Client: A phenylalanine stands out on a loop at the edge of this site, beside a strand and a helix. The target is an Nmd3 N-terminal domain-containing protein from the DPANN group.

Target sequence: MKKERHFGYYEAILQLREVNQDVLEFSLDEIEKRNVSIAKAVKLKTGVDYYLSDQQFTKALGKKLQKKFGGQLVVTAKLFGVRKGKEVYRVTVLFRVIHVKRGDTISYQGEEWLVKAITKHISAFNEHTKKKIHIQFKDARKIKVIS

Starting minibinder: QEEEEDEEEAEEEKEEEAEEIFASIKNKSQRESILAILKAMASGEDVKFTIKELKIALRILYALQ

Predicted structure:
């Protein structure tokens, strides 16, 4: 540990969206276990942002969340500035829980669909029209689970 | 009408749950720390906290949703 850290230091933002208490508690337990600092936490209507001191840990936590709870994972890096001649990046890790699961009957775009798979998108089948559709995770909020 | 009454009742239940969580904190200093964290999380300001305190603050905030 050769990094000097001051109050407020962060390298990454973990954005949790559409999450419940289980996801929040697991995330905090992992942060505590690895002694990663939280510079601040922001509560939003749709979730929570944690400003974390370790970029690699945050990426790894995002993958862990996706594996354990399922959902959308997006990792982006943005150039924050140049310090002492070196580029400084901030990483944002978004994890969004998807409330839809395989076997659900859903309403989407005025039709009823049977969810067949959840991979990098939601794959569903309309039994009446015999059509297939792939619903992107960013559009999952437009889905209503019937049963 | 009936929808308004249902929303008002649900809001009272959320406030009761949040108050129960907060009331369970018997240490005055700890209660003051939790209040400071709640304010900081709403404004995005930095404040010192422990993970245990943050968990309590989040339980309160999520009870109010």
């Amino acid at each position: 540990m050769k990094k000097e850290r001051h109050f407020g230091y962060y390298e990454a933002i973990l954005q949790l969206r559409e999450v419940n208490q289980d996801v929040l508690e697991f995330s905090l337990d992992e942060i505590e276990k690895r002694n990663v600092s939280i510079a601040k936490a922001v509560k939003l209507k749709t979730g929570v942002d944690y400003y974390l001191s370790d970029q690699q840990f945050t990426k790894a936590l995002g993958k862990k969340l996706q594996k354990k709870f399922g959902g959308q994972l997006v990792v982006t890096a943005k150039l924050f500035g140049v310090r002492k001649g070196k580029e400084v990046y901030r990483v944002t890790v978004l994890f969004r829980v998807i409330h839809v699961k395989r076997g659900d009957t859903i309403s989407y775009q005025g039709e009823e669909w049977l969810v067949k798979a959840i991979t990098k998108h939601i794959s569903a089948f309309n039994e009446h029209t015999k059509k297939k559709i792939h619903i992107q995770f960013k559009d999952a909020r437009k889905i209503k689970v019937i049963s | 009408q009936e929808e308004e009454e249902d929303e008002e009742e649900a809001e009272e239940e959320k406030e009761e749950e949040a108050e129960e969580i907060f009331a369970s904190i018997k240490n005055k200093s700890q209660r003051e720390s939790i209040l400071a964290i709640l304010k900081a999380m709403a404004s995005g300001e930095d404040v010192k906290f422990t993970i245990k305190e943050l968990k309590i603050a989040l339980r309160i905030l999520y009870a109010l949703q």

Consultant: That is the target's Phe7. Every structure and binding outcome here is computed, not measured.

Client: The first step gives the binder isoleucine in place of Met41, valine in place of Leu54 and aspartate in place of Gln65. Met41 touches target Ala41 and bonds backbone to backbone with Lys43; Leu54 touches target Leu28 and Ala41, and Gln65 target Lys43. What is the impact?

Consultant: Predicted binding strength drops sharply, and no reliable pose emerges. Isoleucine and valine branch near the backbone and may fit these helical sites poorly, but no single change can be blamed.

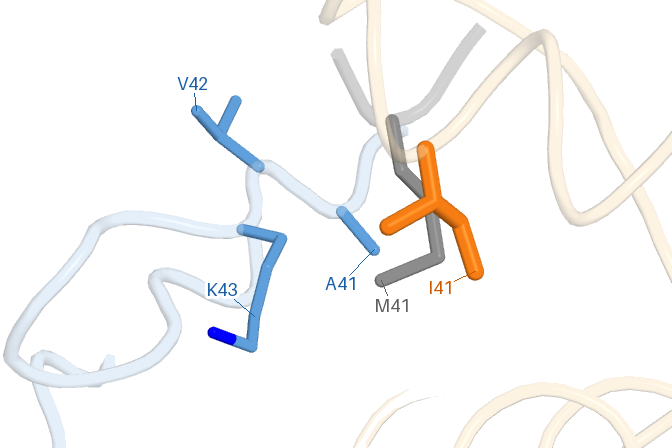
Isoleucine in place of Met41 near target Ala41, Val42 and Lys43, with the old side chain gray, the new orange and target residues blue. Here and below, any dashes link polar atoms that lie close in one sampled model; the text goes by what most predictions agree on, which may be fewer bonds.

Client: Should I expect a boost from lysine in place of Ile51 and phenylalanine in place of Tyr62? Ile51 lies against target Leu28, Glu32 and Ile38; Tyr62 against target Gln21, Leu24, Lys43 and Val48.

Consultant: No, expect a decline, with an uncertain pose. A charge beside hydrophobic residues could be responsible, as could the lost hydroxyl.

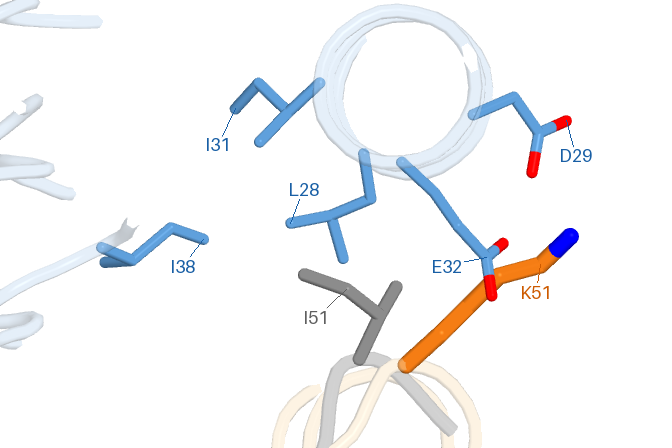
Lysine in place of Ile51, overlaid on the earlier pose, near target Leu28, Glu32 and Ile38.

Client: Suppose lysine in place of Ile51 comes with tryptophan in place of Val47 and methionine in place of Lys48. In the binder's loop, Val47 grazes target Phe7 and Lys48 rests on it. An upgrade?

Consultant: No, a predicted downgrade, without a dependable pose. The shared lysine is suspect, though the loop changes may contribute.

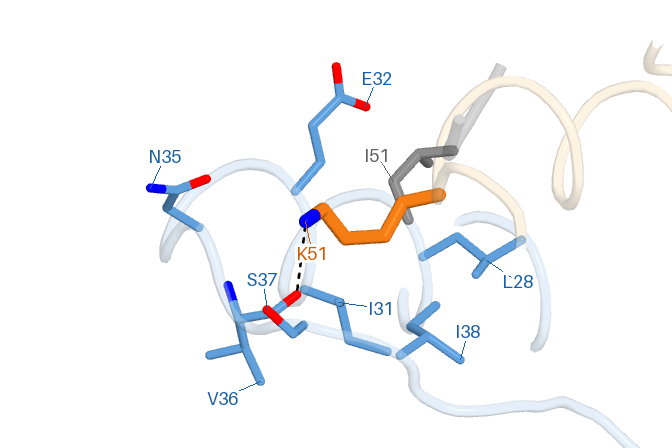
Lysine in place of Ile51 near target Leu28, Ile31, Glu32 and Ile38.

Client: What about arginine in place of Ile51, methionine in place of Lys55 and glutamine in place of Arg59? Lys55 touches target Leu28 and pairs with Asp29; Arg59 skims target Gln21 and Glu25.

Consultant: Computed binding strength falls steeply, leaving the pose unresolved. Putting charge on a hydrophobic patch while removing it beside the target's acidic residues may be doubly costly.

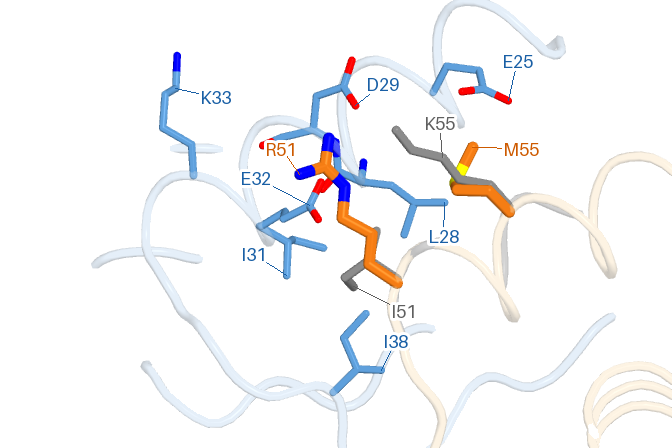
Arginine in place of Ile51 and methionine in place of Lys55, overlaid on the earlier pose, near target Leu28, Asp29, Glu32 and Ile38.

Client: Should tyrosine in place of Met41 and valine in place of Leu54 help? Both original residues touch target Ala41.

Consultant: No, expect a large decline and no trustworthy pose. The ring may crowd the target's strand, or valine may fall short of it.

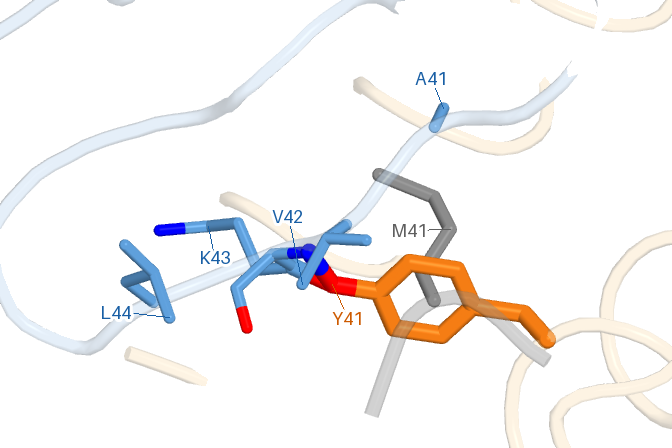
Tyrosine in place of Met41 near target Ala41, Val42, Lys43 and Leu44.

Client: Suppose we use only alanine in place of Leu54, which sits against target Leu28 and Ala41. An upgrade?

Consultant: No, a modelled downgrade, and the pose becomes uncertain. This isolates the leucine, whose bulk probably fills the space between the target's helix and strand.

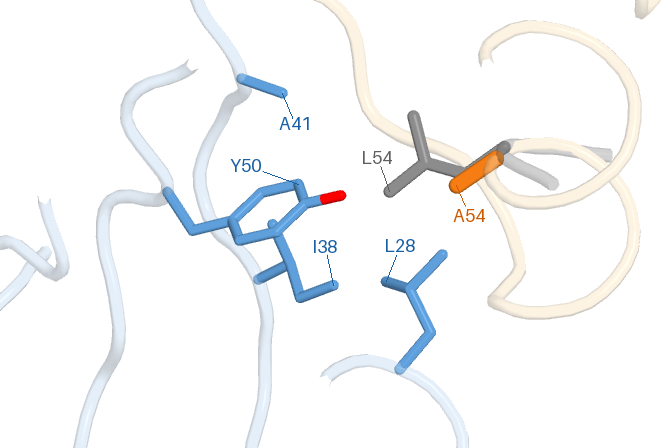
Alanine in place of Leu54 near target Leu28, Ile38, Ala41 and Tyr50.

Client: What is the impact of tryptophan in place of Phe49, tyrosine in place of Ile51 and isoleucine in place of Leu58? Phe49 covers target Ile38 and Lys40, Ile51 also meets Ile38, and Leu58 touches target Tyr50.

Consultant: Predicted binding strength is about the same, so the starting design remains the current lead. Trp49 keeps only target Ile38. Tyr51 touches target Ile31, Glu32 and Ile38 and hydrogen-bonds to the Val36 backbone, while Ile58 adds target Leu24 and Leu28. Binder Tyr62 gains target Asn20, but Leu54 loses Ala41. Gains and losses may cancel.

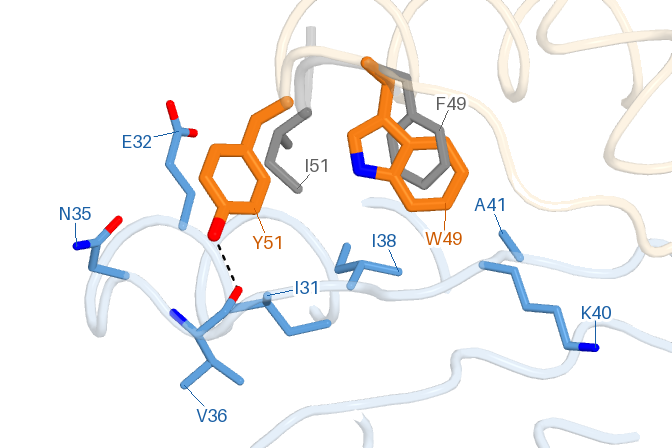
Tyrosine in place of Ile51 and tryptophan in place of Phe49 near target Ile31, Glu32, Val36, Ile38 and Lys40.

Client: Should I expect a boost from tyrosine in place of Leu54 and glutamate in place of both Leu58 and Tyr62? These line the binder's third helix, touching target Leu28, Tyr50 and Leu24 respectively.

Consultant: No, expect a severe decline, with no convincing pose. Carboxylates probably suit this hydrophobic surface poorly, and the new ring may not fit.

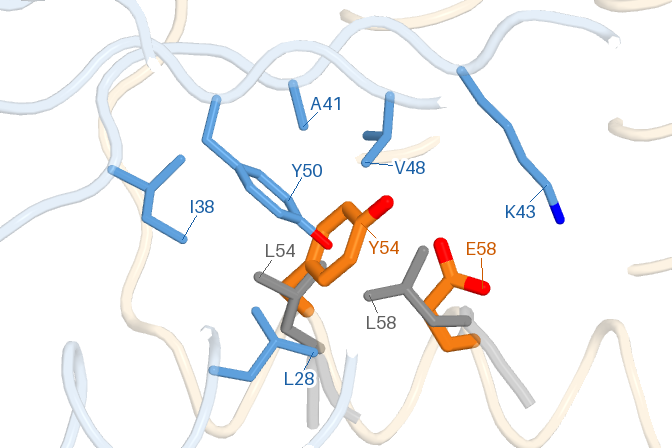
Tyrosine in place of Leu54 and glutamate in place of Leu58 near target Leu28, Ala41, Val48 and Tyr50.

Client: Suppose the binder's loop gets phenylalanine in place of Asp46, which touches only target Phe7. An upgrade?

Consultant: Yes, a predicted upgrade, and it becomes the current lead. The ring contacts target Phe7, Gly8, Ala39 and Lys40, apparently covering surface that the short, charged aspartate leaves open.

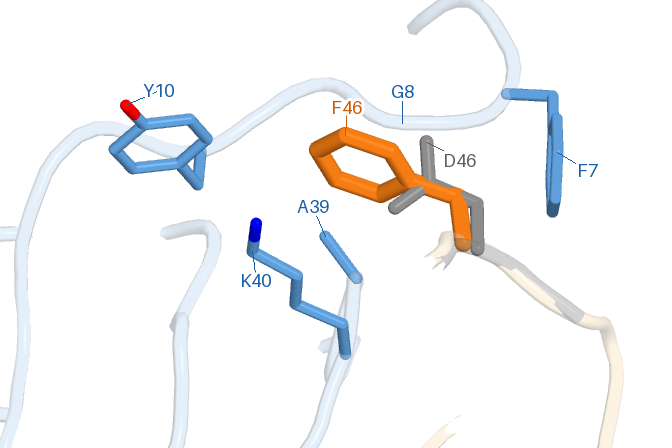
Phenylalanine in place of Asp46 near target Phe7, Gly8, Tyr10, Ala39 and Lys40.

Client: On that lead, what happens with valine in place of both Met41 and Leu54? They flank target Ala41, and Met41 also touches target Lys43.

Consultant: Modelled binding strength decreases greatly, with no secure pose. Both valines may be too short, and neither favors a helix.

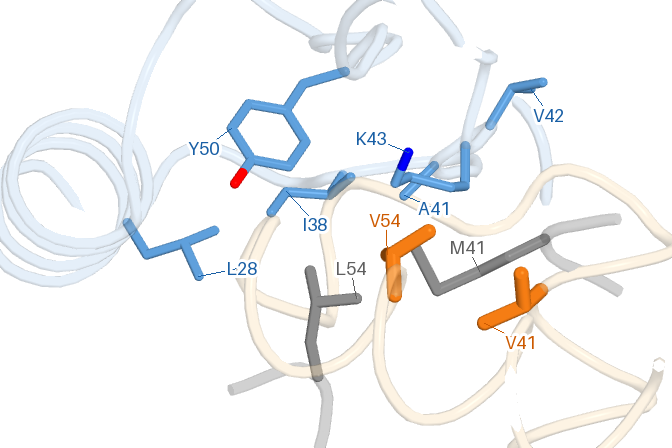
Valine in place of Met41 and Leu54, overlaid on the earlier pose, near target Leu28, Ala41 and Lys43.

Client: Should I expect a boost from methionine in place of Val47 and arginine in place of Lys55? Val47 brushes target Phe7 and Ala39; Lys55 meets target Leu28 and Asp29.

Consultant: Yes, a boost is predicted, and both join the current lead. Met47 bonds backbone to backbone with target Ala39. Arg55 keeps Leu28 and forms salt bridges with target Glu25, Asp29 and Glu32, a cluster its broad charged tip plausibly suits. Binder Leu54 gains target Tyr50 and Leu58 gains Leu28, while Phe49 loses Lys40. Either change could be responsible.

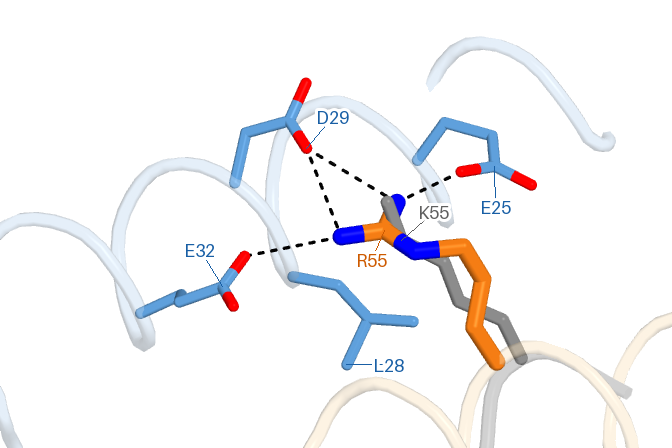
Arginine in place of Lys55 near target Glu25, Leu28, Asp29 and Glu32.

Client: Suppose we put alanine in place of Glu11, in the binder's first helix, with no steady target contact. An upgrade?

Consultant: No, more of a wash in the prediction, so it is not kept. Alanine also stays off the interface, though binder Phe49 picks up target Lys40 and Ala41.

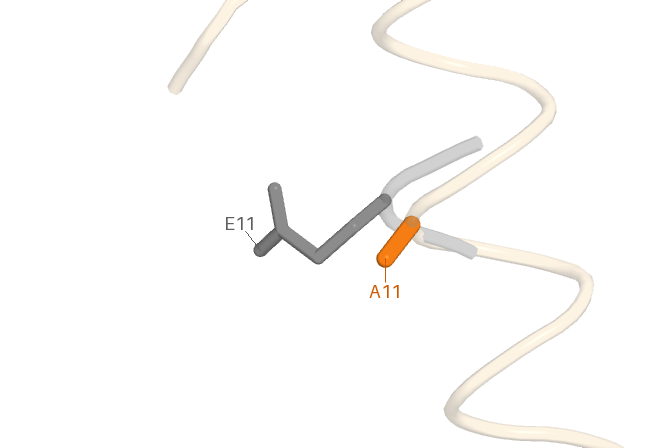
Alanine in place of Glu11, with the old binder overlaid on the new pose and no target residue close enough to draw.

Client: What is the impact of serine in place of Asn27 in a loop, valine in place of Ile34 in the second helix and glycine in place of Lys52 in the third? None steadily touches the target.

Consultant: Predicted binding strength increases, and all three enter the current lead. The new residues make no lasting target contact either, and binder Leu54 loses target Tyr50. The contacts do not explain this gain.

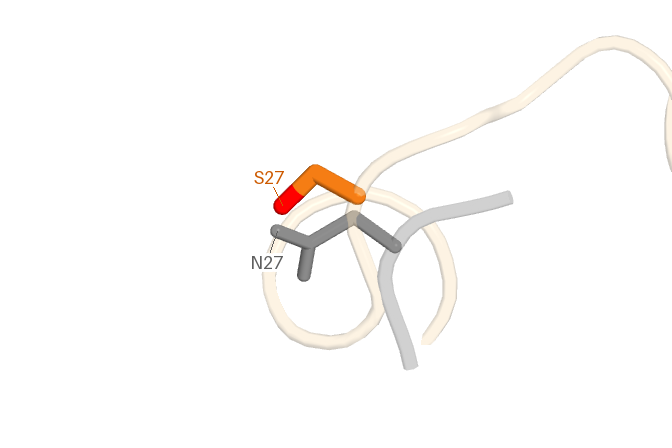
Serine in place of Asn27, with no target residue close enough to draw.

Client: Should tryptophan in place of Phe49 help on its own? Phe49 now covers target Ile38, Lys40 and Ala41.

Consultant: No, expect a decline. Tryptophan keeps those contacts and adds hydrogen bonds to the backbone of target Ile38 and Ala39, so the contacts offer no explanation. Perhaps its bulk carries a cost that the earlier combination masks.

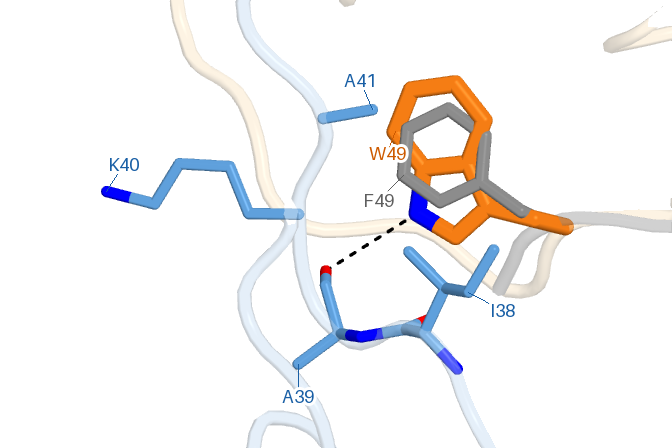
Tryptophan in place of Phe49 near target Ile38, Ala39, Lys40 and Ala41.

Client: Suppose we take methionine in place of Leu61 and asparagine in place of Tyr62. Both originals touch target Lys43, and Tyr62 also Leu24 and Val48. An upgrade?

Consultant: No, a large predicted downgrade. Met61 keeps target Lys43, but Asn62 trades the ring's contacts for target Gln21, including a hydrogen bond. Lost hydrophobic packing is the likelier cause, though it is not isolated.

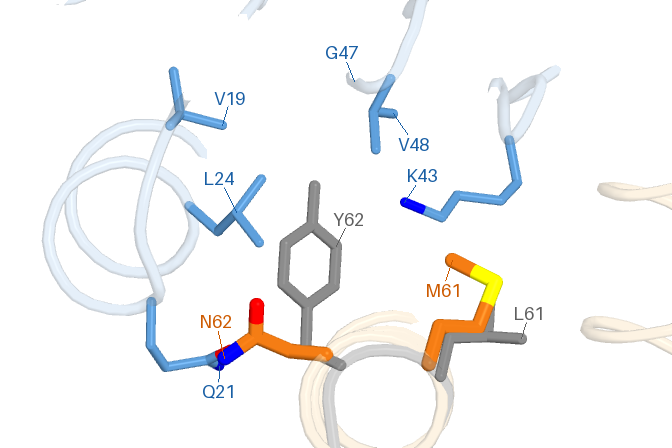
Asparagine in place of Tyr62 and methionine in place of Leu61 near target Gln21, Leu24, Lys43 and Val48.

Client: What about serine in place of Phe46, which now spans target Phe7, Gly8, Tyr10, Ala39 and Lys40?

Consultant: Computed binding strength decreases. Serine retains only target Phe7, and binder Met47 loses its bond to target Ala39. The ring probably both covers this patch and steadies the loop.

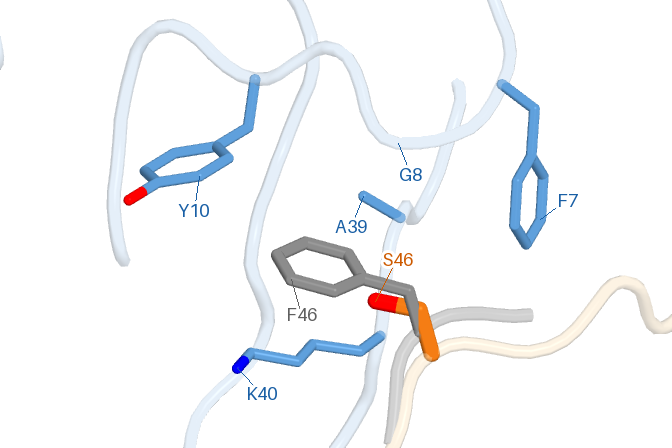
Serine in place of Phe46 near target Phe7, Gly8, Tyr10, Ala39 and Lys40.

Client: Should I expect a boost from glutamate in place of Met47, whose backbone bonds to target Ala39?

Consultant: No, expect a steep decline and no reliable pose. Glutamate has the same backbone groups, so its charge may disturb a loop that accommodates valine or methionine.

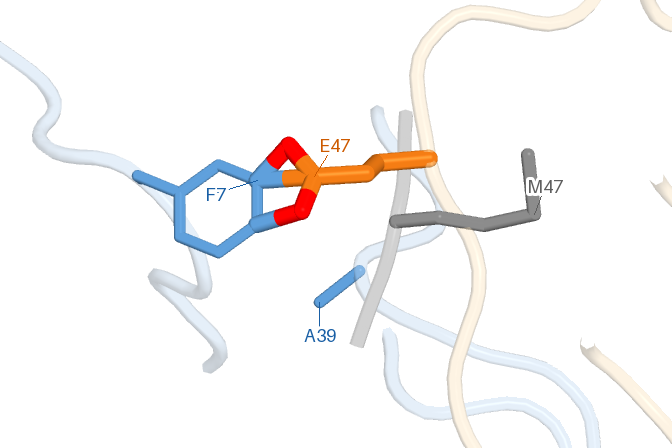
Glutamate in place of Met47 near target Phe7 and Ala39.

Client: Which design comes out best?

Consultant: The current lead, carrying Ser27, Val34, Phe46, Met47, Gly52 and Arg55. Its predicted binding is far better than the start's, with a confidently modelled interface.

Final sequence: QEEEEDEEEAEEEKEEEAEEIFASIKSKSQRESVLAILKAMASGEFMKFTIGELRIALRILYALQ

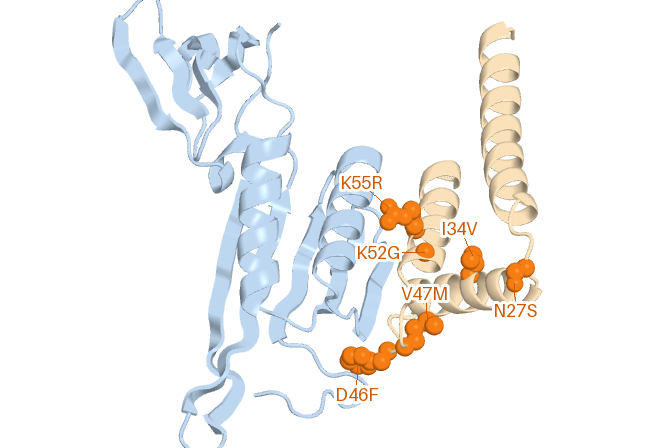
The final complex, with the target pale blue, the binder pale orange and side chains differing from the start as orange spheres.

Client: So what does this target want?

Consultant: The predictions favor a binder that follows the target's strand, with backbone hydrogen bonds from binder Met41, Gly44 and Met47 to target Lys43, Lys40 and Ala39. They favor phenylalanine at binder position 46 against target Phe7 and Tyr10, a nonpolar residue at 47, and phenylalanine over tryptophan at 49.

Along the binder's third helix, they favor hydrophobic Ile51, Leu54, Leu58 and Leu61 and aromatic Tyr62, covering target Ile38, Leu28, Lys43, Leu24 and Val48. Binder Arg55 and Arg59 supply positive charge for the target's acidic helix.

They disfavor small or polar residues at 46, glutamate at 47 and shrinking Leu54. Charges at 51, 58 or 62 and replacements for Met41 also look unfavorable, though that evidence comes only from combined changes.